# A minibinder on the strand surface of pyridoxamine 5'-phosphate oxidase

The binder covers a stretch of β-strands and adjoining loops on pyridoxamine 5'-phosphate oxidase from Amycolatopsis, where exposed hydrophobic side chains lie among charged ones. The structures and binding outcomes described here are computed predictions, not measurements.

Target sequence: MTKNAPPRPLDETALSAFLAEHTFGALATLKRDGRPHLSTVLYDWDPGTREVRISTTEDRLKVKQLRNNPTASLYVSSADHWKFAVVEGKAELSEVTRTPEGERRLFITLKTDKLYGTALDIA

Starting binder, 69 residues: MKTRAELMRELAEAEREYKEAARAAGDTDPYPYSYAKEGASPEVKELYRKFIRLNDEFEDFFDPDELDD

Structure prediction before any mutation:
């Protein structure tokens, strides 16, 4: 019997497809002291622009942190954790808009600098 | 009472429904912006509002604004 195959790196096409087929991930942002902050986010991946987009409200900690330091990463994993993708990049924040209900909203656009991930094929 | 798993499923479905309706009406980039696009039909605007309400509920569970920084 052959031994288990090692984890394999995913190429850009596979990583983009993986991001497109998932909807939730962990966003890492930076506190003022450099400590990472993690939040669960609903995201949208645009494969044509290589951007992650997140709709949110102005008052979230991740928004305050990104205004101070735009460095961020998004981690997205399969349910069994054997396949994942990471988007590393810098975030841009849209202008704040009010909904008819008075809520202050914006969207985060994470511009991809590096995209990587691996998969392990198991039975 | 809505479980967290139910909220996540409902949120993902609401986003899909909004995007599908917006695309059917000719919107080529219907990502849910901070507000419904001007000129969107009442139906598309209502789907957007449903999505945003669920997204706020989701963030209240998973990323509350009261955490210490």
């Amino acid at each position: 019997m052959t031994k288990n195959a090692p984890p394999r790196p995913l190429d850009e096409t596979a990583l983009s497809a993986f991001l497109a087929e998932h909807t939730f991930g962990a966003l890492a942002t930076l506190k003022r002291d450099g400590r990472p902050h993690l939040s669960t986010v609903l995201y949208d991946w645009d494969p044509g622009t290589r951007e992650v987009r997140i709709s949110t409200t102005e008052d979230r900690l991740k928004v305050k942190q990104l205004r101070n330091n735009p460095t961020a990463s998004l981690y997205v994993s399969s349910a069994d954790h054997w396949k994942f993708a990471v988007v590393e990049g810098k975030a841009e924040l849209s202008e704040v808009t009010r909904t008819p209900e008075g809520e202050r909203r914006l969207f985060i656009t994470l511009k991809t600098d590096k995209l990587y991930g691996t998969a392990l094929d198991i039975a | 009472m809505k479980t967290r798993a139910e909220l996540m499923r409902e949120l993902a479905e609401a986003e899909r429904e909004y995007k599908e309706a917006a695309r059917a009406a000719g919107d080529t980039d219907p990502y849910p912006y901070s507000y419904a696009k001007e000129g969107a039909s009442p139906e598309v605007k209502e789907l957007y509002r449903k999505f945003i309400r669920l997204n706020d509920e989701f963030e209240d569970f998973f990323d509350p604004d009261e955490l210490d920084d």

The binder lays two helices on this surface. Its Met8, Leu11, Phe51 and Phe58 cover a patch around target Phe24 and Leu42, while the loop between the helices reaches target Arg53 and Phe107. Acidic residues in and after the second helix face target Arg60, Lys62 and Arg105. All substitutions are in the binder, and each mutant is made from the running best, initially the starting design.

## The first helix and connecting loop

With p.Leu11Val in the first helix and p.Tyr31Met in the loop, the modelled interface is essentially unchanged, so the starting design stays. Valine keeps target Phe24 but falls short of Leu42. Methionine rests against target Asp44 and Arg53, giving up tyrosine's hydrogen bonds to the target backbone from Arg53 to Ser55, which appear dispensable.

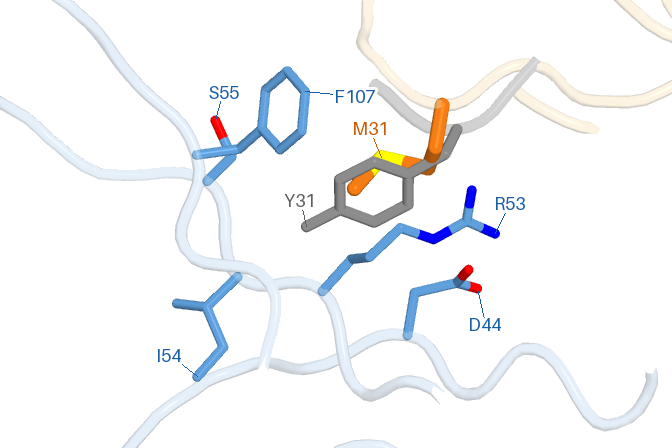
The p.Tyr31Met site, with the old side chain gray, the new one orange, and target residues including Asp44 and Arg53 blue. Only one of the repeated predictions is pictured each time, with dashes for its possible hydrogen bonds; the discussion ignores those that don't recur across predictions.

Pairing p.Glu15Phe with p.Tyr31Met gives a better predicted binder, which becomes the running best. On the first helix, Glu15 holds a negative charge near target Asp44, whereas phenylalanine packs against both Asp44 and Leu42. Binder Met31 here lies on target Ile54 and Ser55. Trading repulsion for packing is a plausible explanation, though Phe15 is not tested alone.

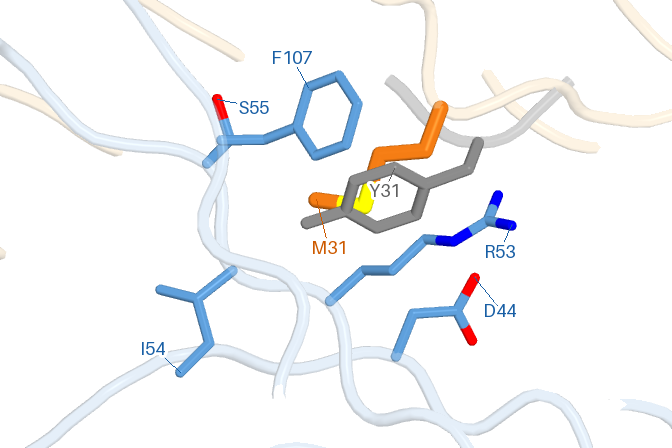
The p.Tyr31Met substitution beside target Arg53, Ile54 and Ser55.

The mutant carrying p.Phe15Ile and p.Glu66Asp is a poorer predicted binder. Isoleucine only grazes target Leu42 and misses Asp44, suggesting that it lacks the ring's reach. In the binder's tail, Asp66 loses a faint contact with target Leu61.

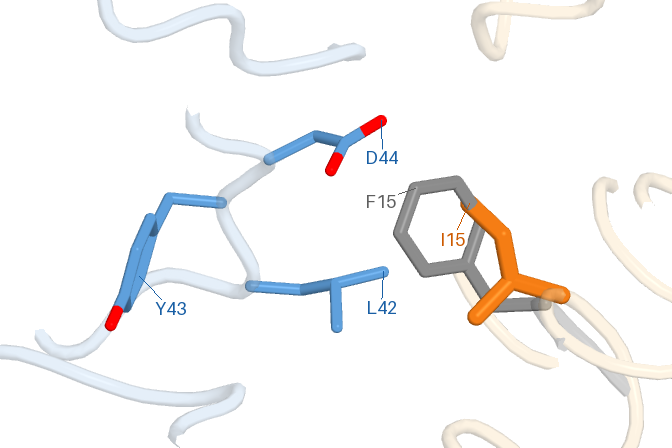
The p.Phe15Ile substitution beside target Leu42, Tyr43 and Asp44.

## The second helix and tail

With p.Glu59Arg and p.Leu67Phe, the modelled interface deteriorates sharply. Binder Glu59 normally hydrogen-bonds to target Thr56 and forms salt bridges with Arg60 and Lys62, while the tail's Leu67 has no stable partner. Arginine would probably be repelled here, but this mutant cannot be placed reliably, so its contacts are unknown.

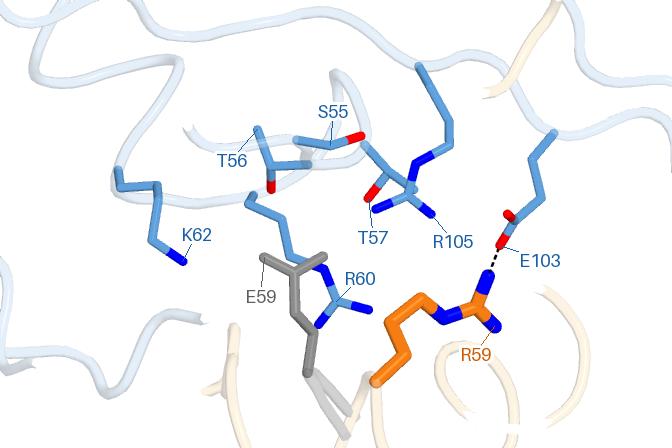
The p.Glu59Arg site with target Thr56, Arg60 and Lys62.

Combining p.Ile52Val and p.Phe58Gln in the second helix yields a poorer predicted binder. Valine preserves the contact with target Arg105. Glutamine, however, leaves target Phe24 and only skims Thr40 and Val41, all of which the phenyl ring covers, so lost hydrophobic packing is a likely cost.

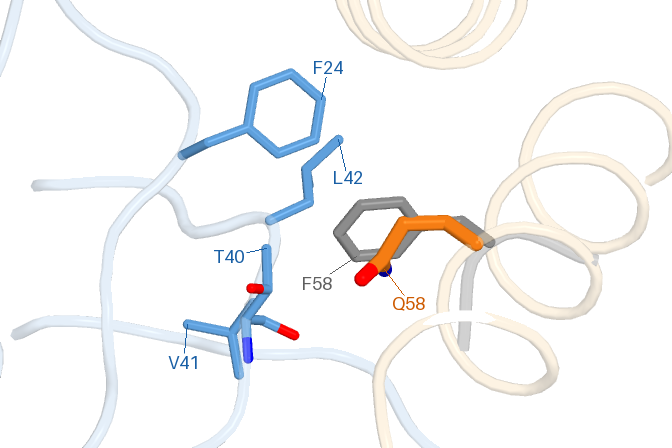
The p.Phe58Gln substitution over target Phe24, Thr40, Val41 and Leu42.

The modelled interface improves with p.Asp63Glu and p.Asp65Glu, and both tail substitutions are carried forward. Glu63 retains the salt bridge to target Lys62 and, one methylene longer, also reaches Ser39. That may be the benefit, since binder position 65 has no lasting contact in either form, but their effects are not separated.

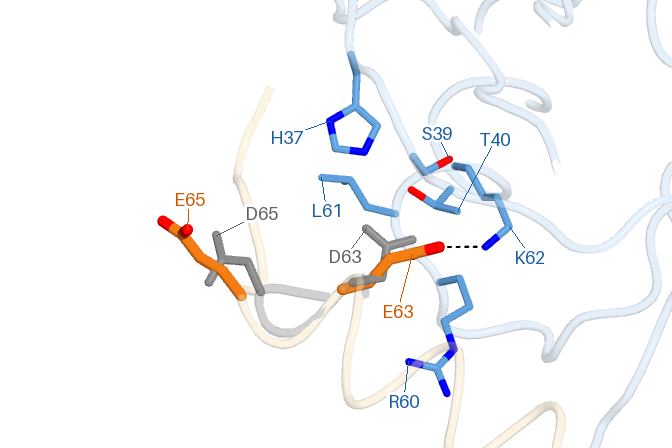
The p.Asp63Glu and p.Asp65Glu sites with target Ser39, Arg60 and Lys62.

## Across the central strands

The mutant with p.Phe15Leu and p.Asp29Asn is a poorer predicted binder. Leucine holds target Leu42 but not Asp44, and in the loop, asparagine reduces a salt bridge with target Arg53 to a glancing contact. These contacts alone cannot apportion the loss.

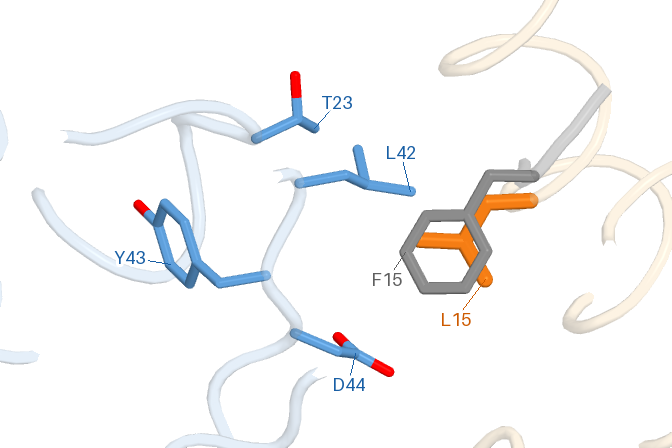
The p.Phe15Leu substitution near target Leu42 and Asp44.

When p.Met31Thr accompanies p.Phe58Tyr, the modelled interface deteriorates. Methionine spans target Asp44, Arg53 and Ile54, whereas the short threonine scarcely reaches Arg53. Tyrosine keeps the ring's contacts and adds a hydrogen bond to target Thr40, which is not enough to make the pair favorable.

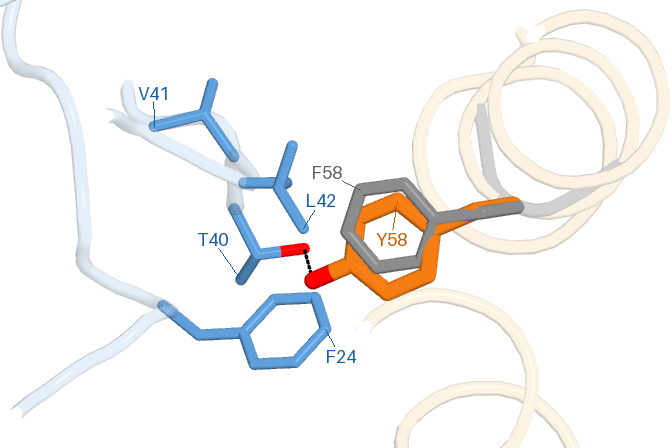
The p.Phe58Tyr substitution over target Phe24, Thr40 and Val41.

Together, p.Met31Thr and p.Ile52Trp make a far poorer predicted binder. Threonine exchanges methionine's packing for a hydrogen bond to target Asp44, and tryptophan touches target Ser55 as well as Arg105. The whole binder shifts, and its Pro32, Tyr35 and Phe51 lose target Phe107, Pro100 and Ser55, respectively. Perhaps the indole is too bulky for the original seating.

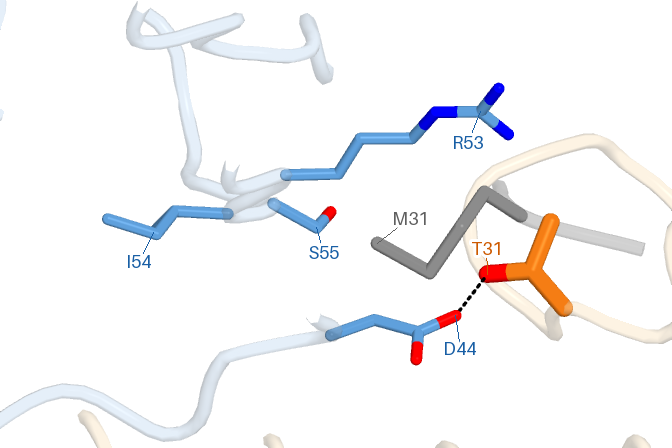
The p.Met31Thr site with target Asp44, Arg53, Ile54 and Ser55.

The substitutions p.Phe62Asn and p.Leu67Gln leave the modelled interface about level and are not kept. At the end of the second helix, Asn62 retains little of the packing on target Thr40, and the tail's Gln67 lets go of target Leu61. Neither hydrophobic contact seems essential.

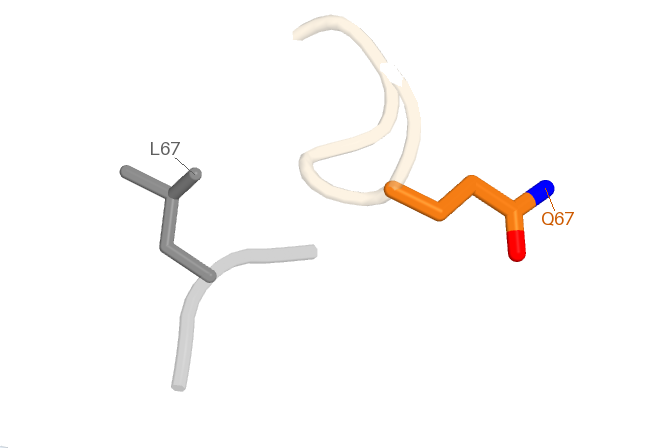
The p.Leu67Gln site, with the old binder laid onto the new pose and no target residue near enough to draw.

A large deterioration of the modelled interface follows p.Met31Val with p.Phe58Arg. Of methionine's partners, valine keeps only target Arg53. Arginine still lies on target Phe24 and Val41 and hydrogen-bonds to the Thr40 backbone, but placing a charge on this largely nonpolar patch probably carries a desolvation cost.

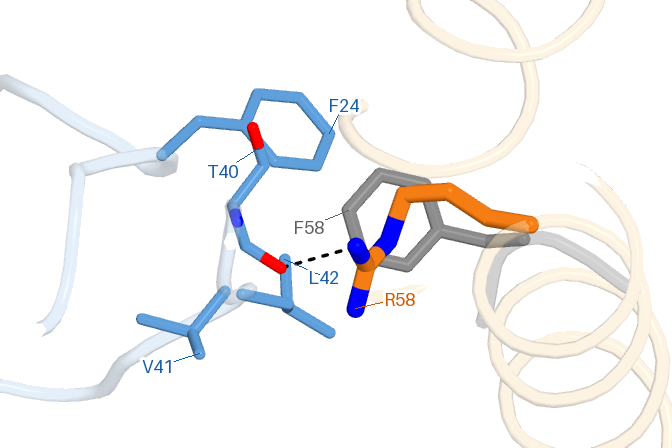
The p.Phe58Arg substitution over target Phe24, Thr40 and Val41.

## The basic rim and neighboring hydrophobic patch

Introducing p.Tyr35Phe and p.Asp56His produces a poorer predicted binder. Without its hydroxyl, binder loop residue 35 no longer settles on target Pro100. On the second helix, histidine replaces an unfavorable approach to target Glu103 with a hydrogen bond, but forfeits the salt bridge to Arg105. Either loss could outweigh that gain.

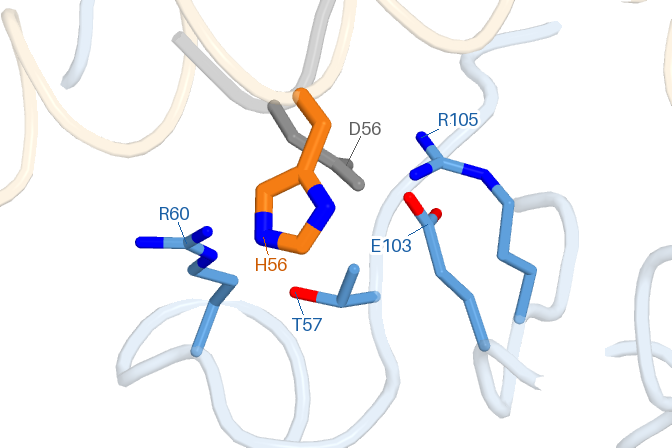
The p.Asp56His site among target Thr57, Arg60, Glu103 and Arg105.

The modelled interface deteriorates severely with p.Phe58Trp and p.Glu63Arg. The larger ring keeps target Phe24 and Thr40 but loses Val41. Arginine loses target Ser39 and the Lys62 salt bridge, merely brushing Arg60. Poor shape fit and charge repulsion may both contribute.

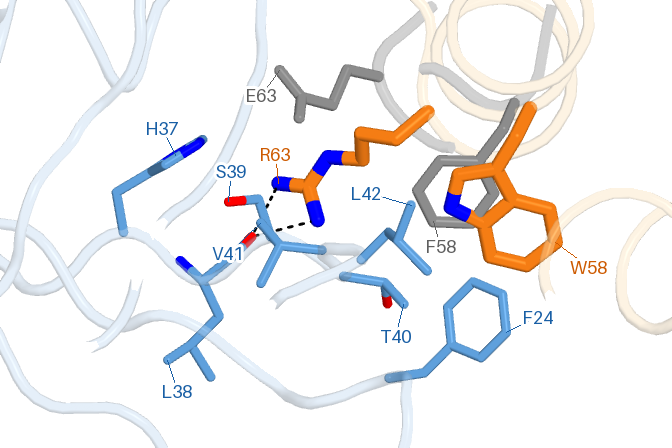
The p.Phe58Trp and p.Glu63Arg sites with target Phe24, Ser39, Thr40 and Val41.

A poorer predicted binder results from p.Asp29Leu with p.Glu59Ala. Leucine finds nothing to replace the salt bridge with target Arg53. Alanine can neither hydrogen-bond to target Thr56 nor pair with Arg60 and Lys62, and losing that network is a plausible part of the cost.

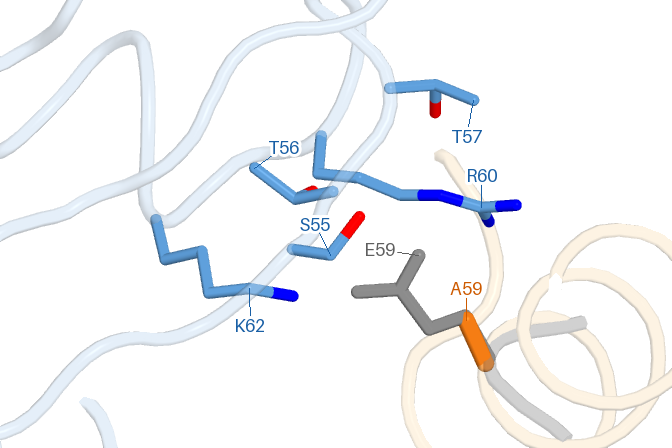
The p.Glu59Ala substitution facing target Thr56, Arg60 and Lys62.

With p.Leu11Ile and p.Glu63Asn, the modelled interface deteriorates. Isoleucine covers target Phe24 and Leu42 just as leucine does. Asn63 keeps target Ser39 and gains hydrogen bonds with Thr40 and Arg60 but loses the Lys62 salt bridge, suggesting that charge matters more here than added neutral bonds.

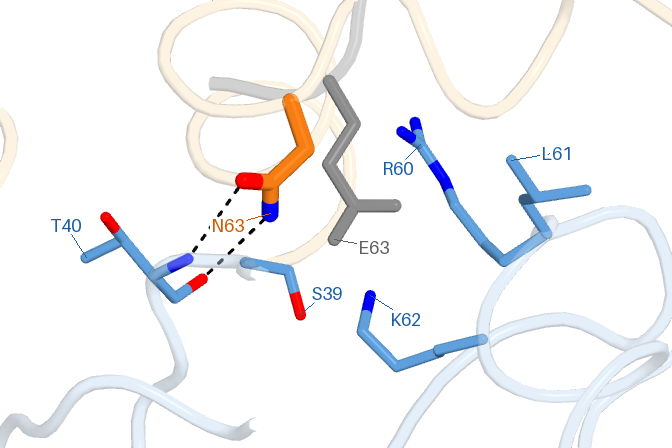
The p.Glu63Asn site with target Ser39, Thr40, Arg60 and Lys62.

The mutant bearing p.Leu11Val and p.Asp56Asn is also a poorer predicted binder. Valine this time reaches both target Phe24 and Leu42. Asparagine hydrogen-bonds to target Glu103 and Arg105, which may be weak compensation for aspartate's salt bridge to Arg105.

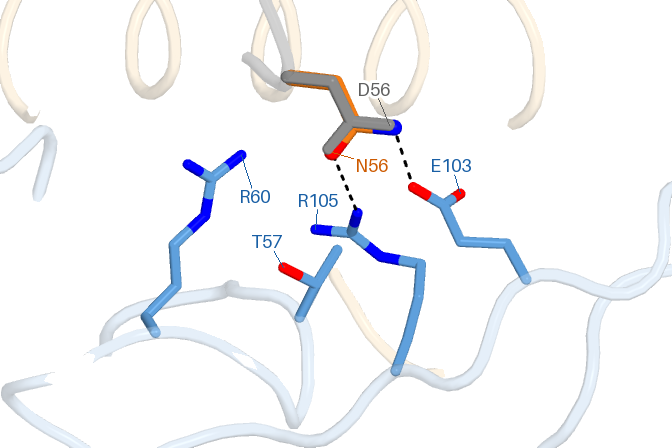
The p.Asp56Asn substitution beside target Glu103 and Arg105.

After p.Phe58His and p.Asp69Leu, the modelled interface deteriorates. The smaller, more polar ring contacts target Phe24 and Thr40 but misses Val41, probably covering the patch less well. At the binder's C terminus, leucine gives up target Lys31 for a marginal contact with Lys64.

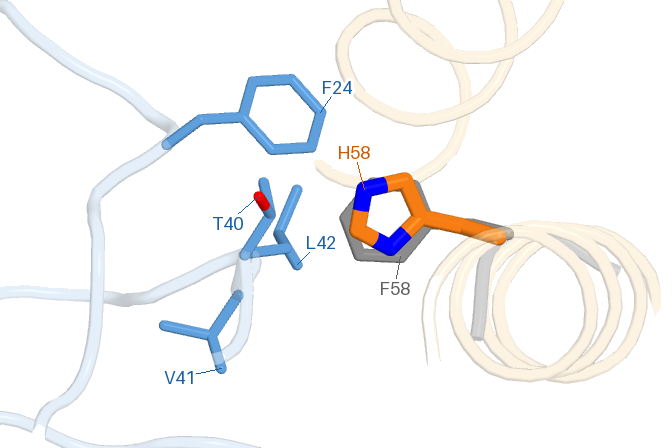
The p.Phe58His substitution over target Phe24, Thr40 and Val41.

The adjacent substitutions p.Phe58Tyr and p.Glu59Asp give a poorer predicted binder. Tyrosine again preserves the ring's packing and hydrogen-bonds to target Thr40. Aspartate keeps the charge yet only grazes target Thr56, Arg60 and Lys62, apparently too short to sustain glutamate's interactions.

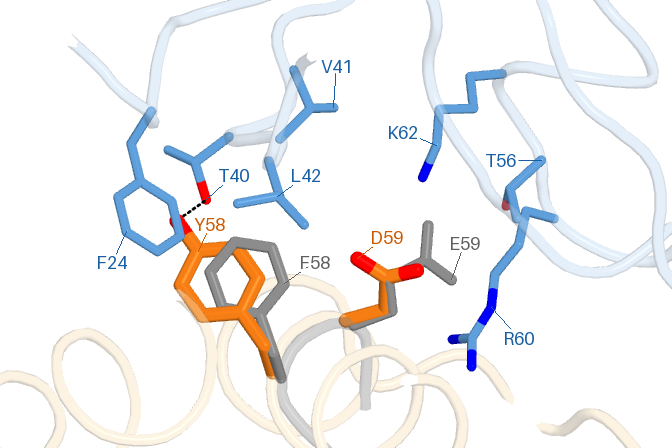
The p.Phe58Tyr and p.Glu59Asp sites with target Phe24, Thr40, Thr56, Arg60 and Lys62.

## The loop over target Arg53 and Phe107

With p.Asp29Asn and p.Pro32Ala, the modelled interface improves, and this mutant becomes the running best. Asparagine lies against target Arg53 without a salt bridge, and alanine keeps proline's contact with target Phe107. Binder Met31 gains target Ser55 and Phe107, so removing proline may let the loop settle differently. Asn29 also appears in a poorer mutant, and neither substitution can take sole credit.

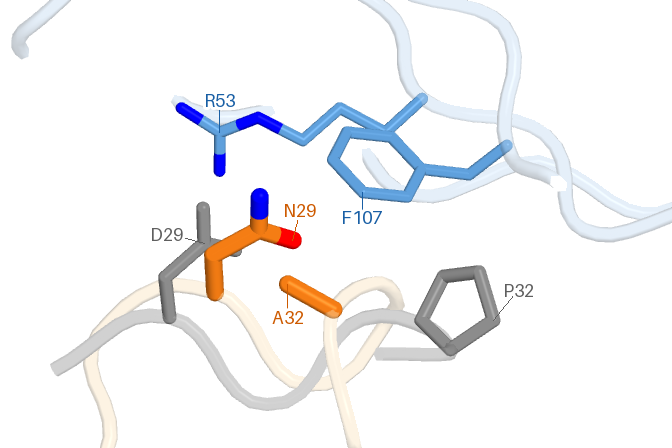
The p.Asp29Asn and p.Pro32Ala sites with target Arg53 and Phe107, the old binder laid onto the new pose.

## The interface as a whole

This last mutant is the best overall and a far better predicted binder than the start. It carries p.Glu15Phe, p.Asp29Asn, p.Tyr31Met, p.Pro32Ala, p.Asp63Glu and p.Asp65Glu.

Final binder: MKTRAELMRELAEAFREYKEAARAAGDTNPMAYSYAKEGASPEVKELYRKFIRLNDEFEDFFEPEELDD

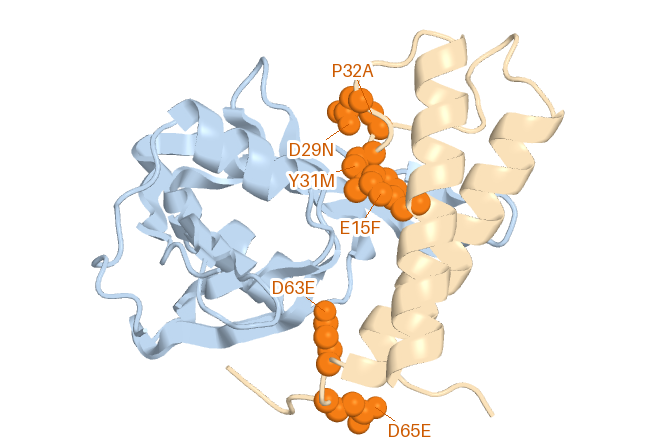
The final complex, with the target pale blue, the binder pale orange, and side chains that differ from the start as orange spheres.

Because substitutions come in pairs, preferences at single positions are inferences. Over target Phe24, Val41 and Leu42, the predictions favor a hydrophobic face built from binder Phe15 and Phe58, supported by Met8, Leu11 and Phe51. Every mutant replacing either Phe15 or Phe58 fares worse, even with another aromatic at 58. In the binder's loop, they favor the long, flexible Met31 over threonine or valine, together with Asn29 and Ala32.

Along the basic rim, the predictions favor carboxylates with enough reach: binder Asp56 for target Arg105, and binder Glu59 and Glu63 for target Arg60 and Lys62. They disfavor neutralizing these acids or shortening the glutamates. The largest predicted losses accompany arginine at binder position 58, 59 or 63 and tryptophan at 52 or 58, making those the first choices to avoid.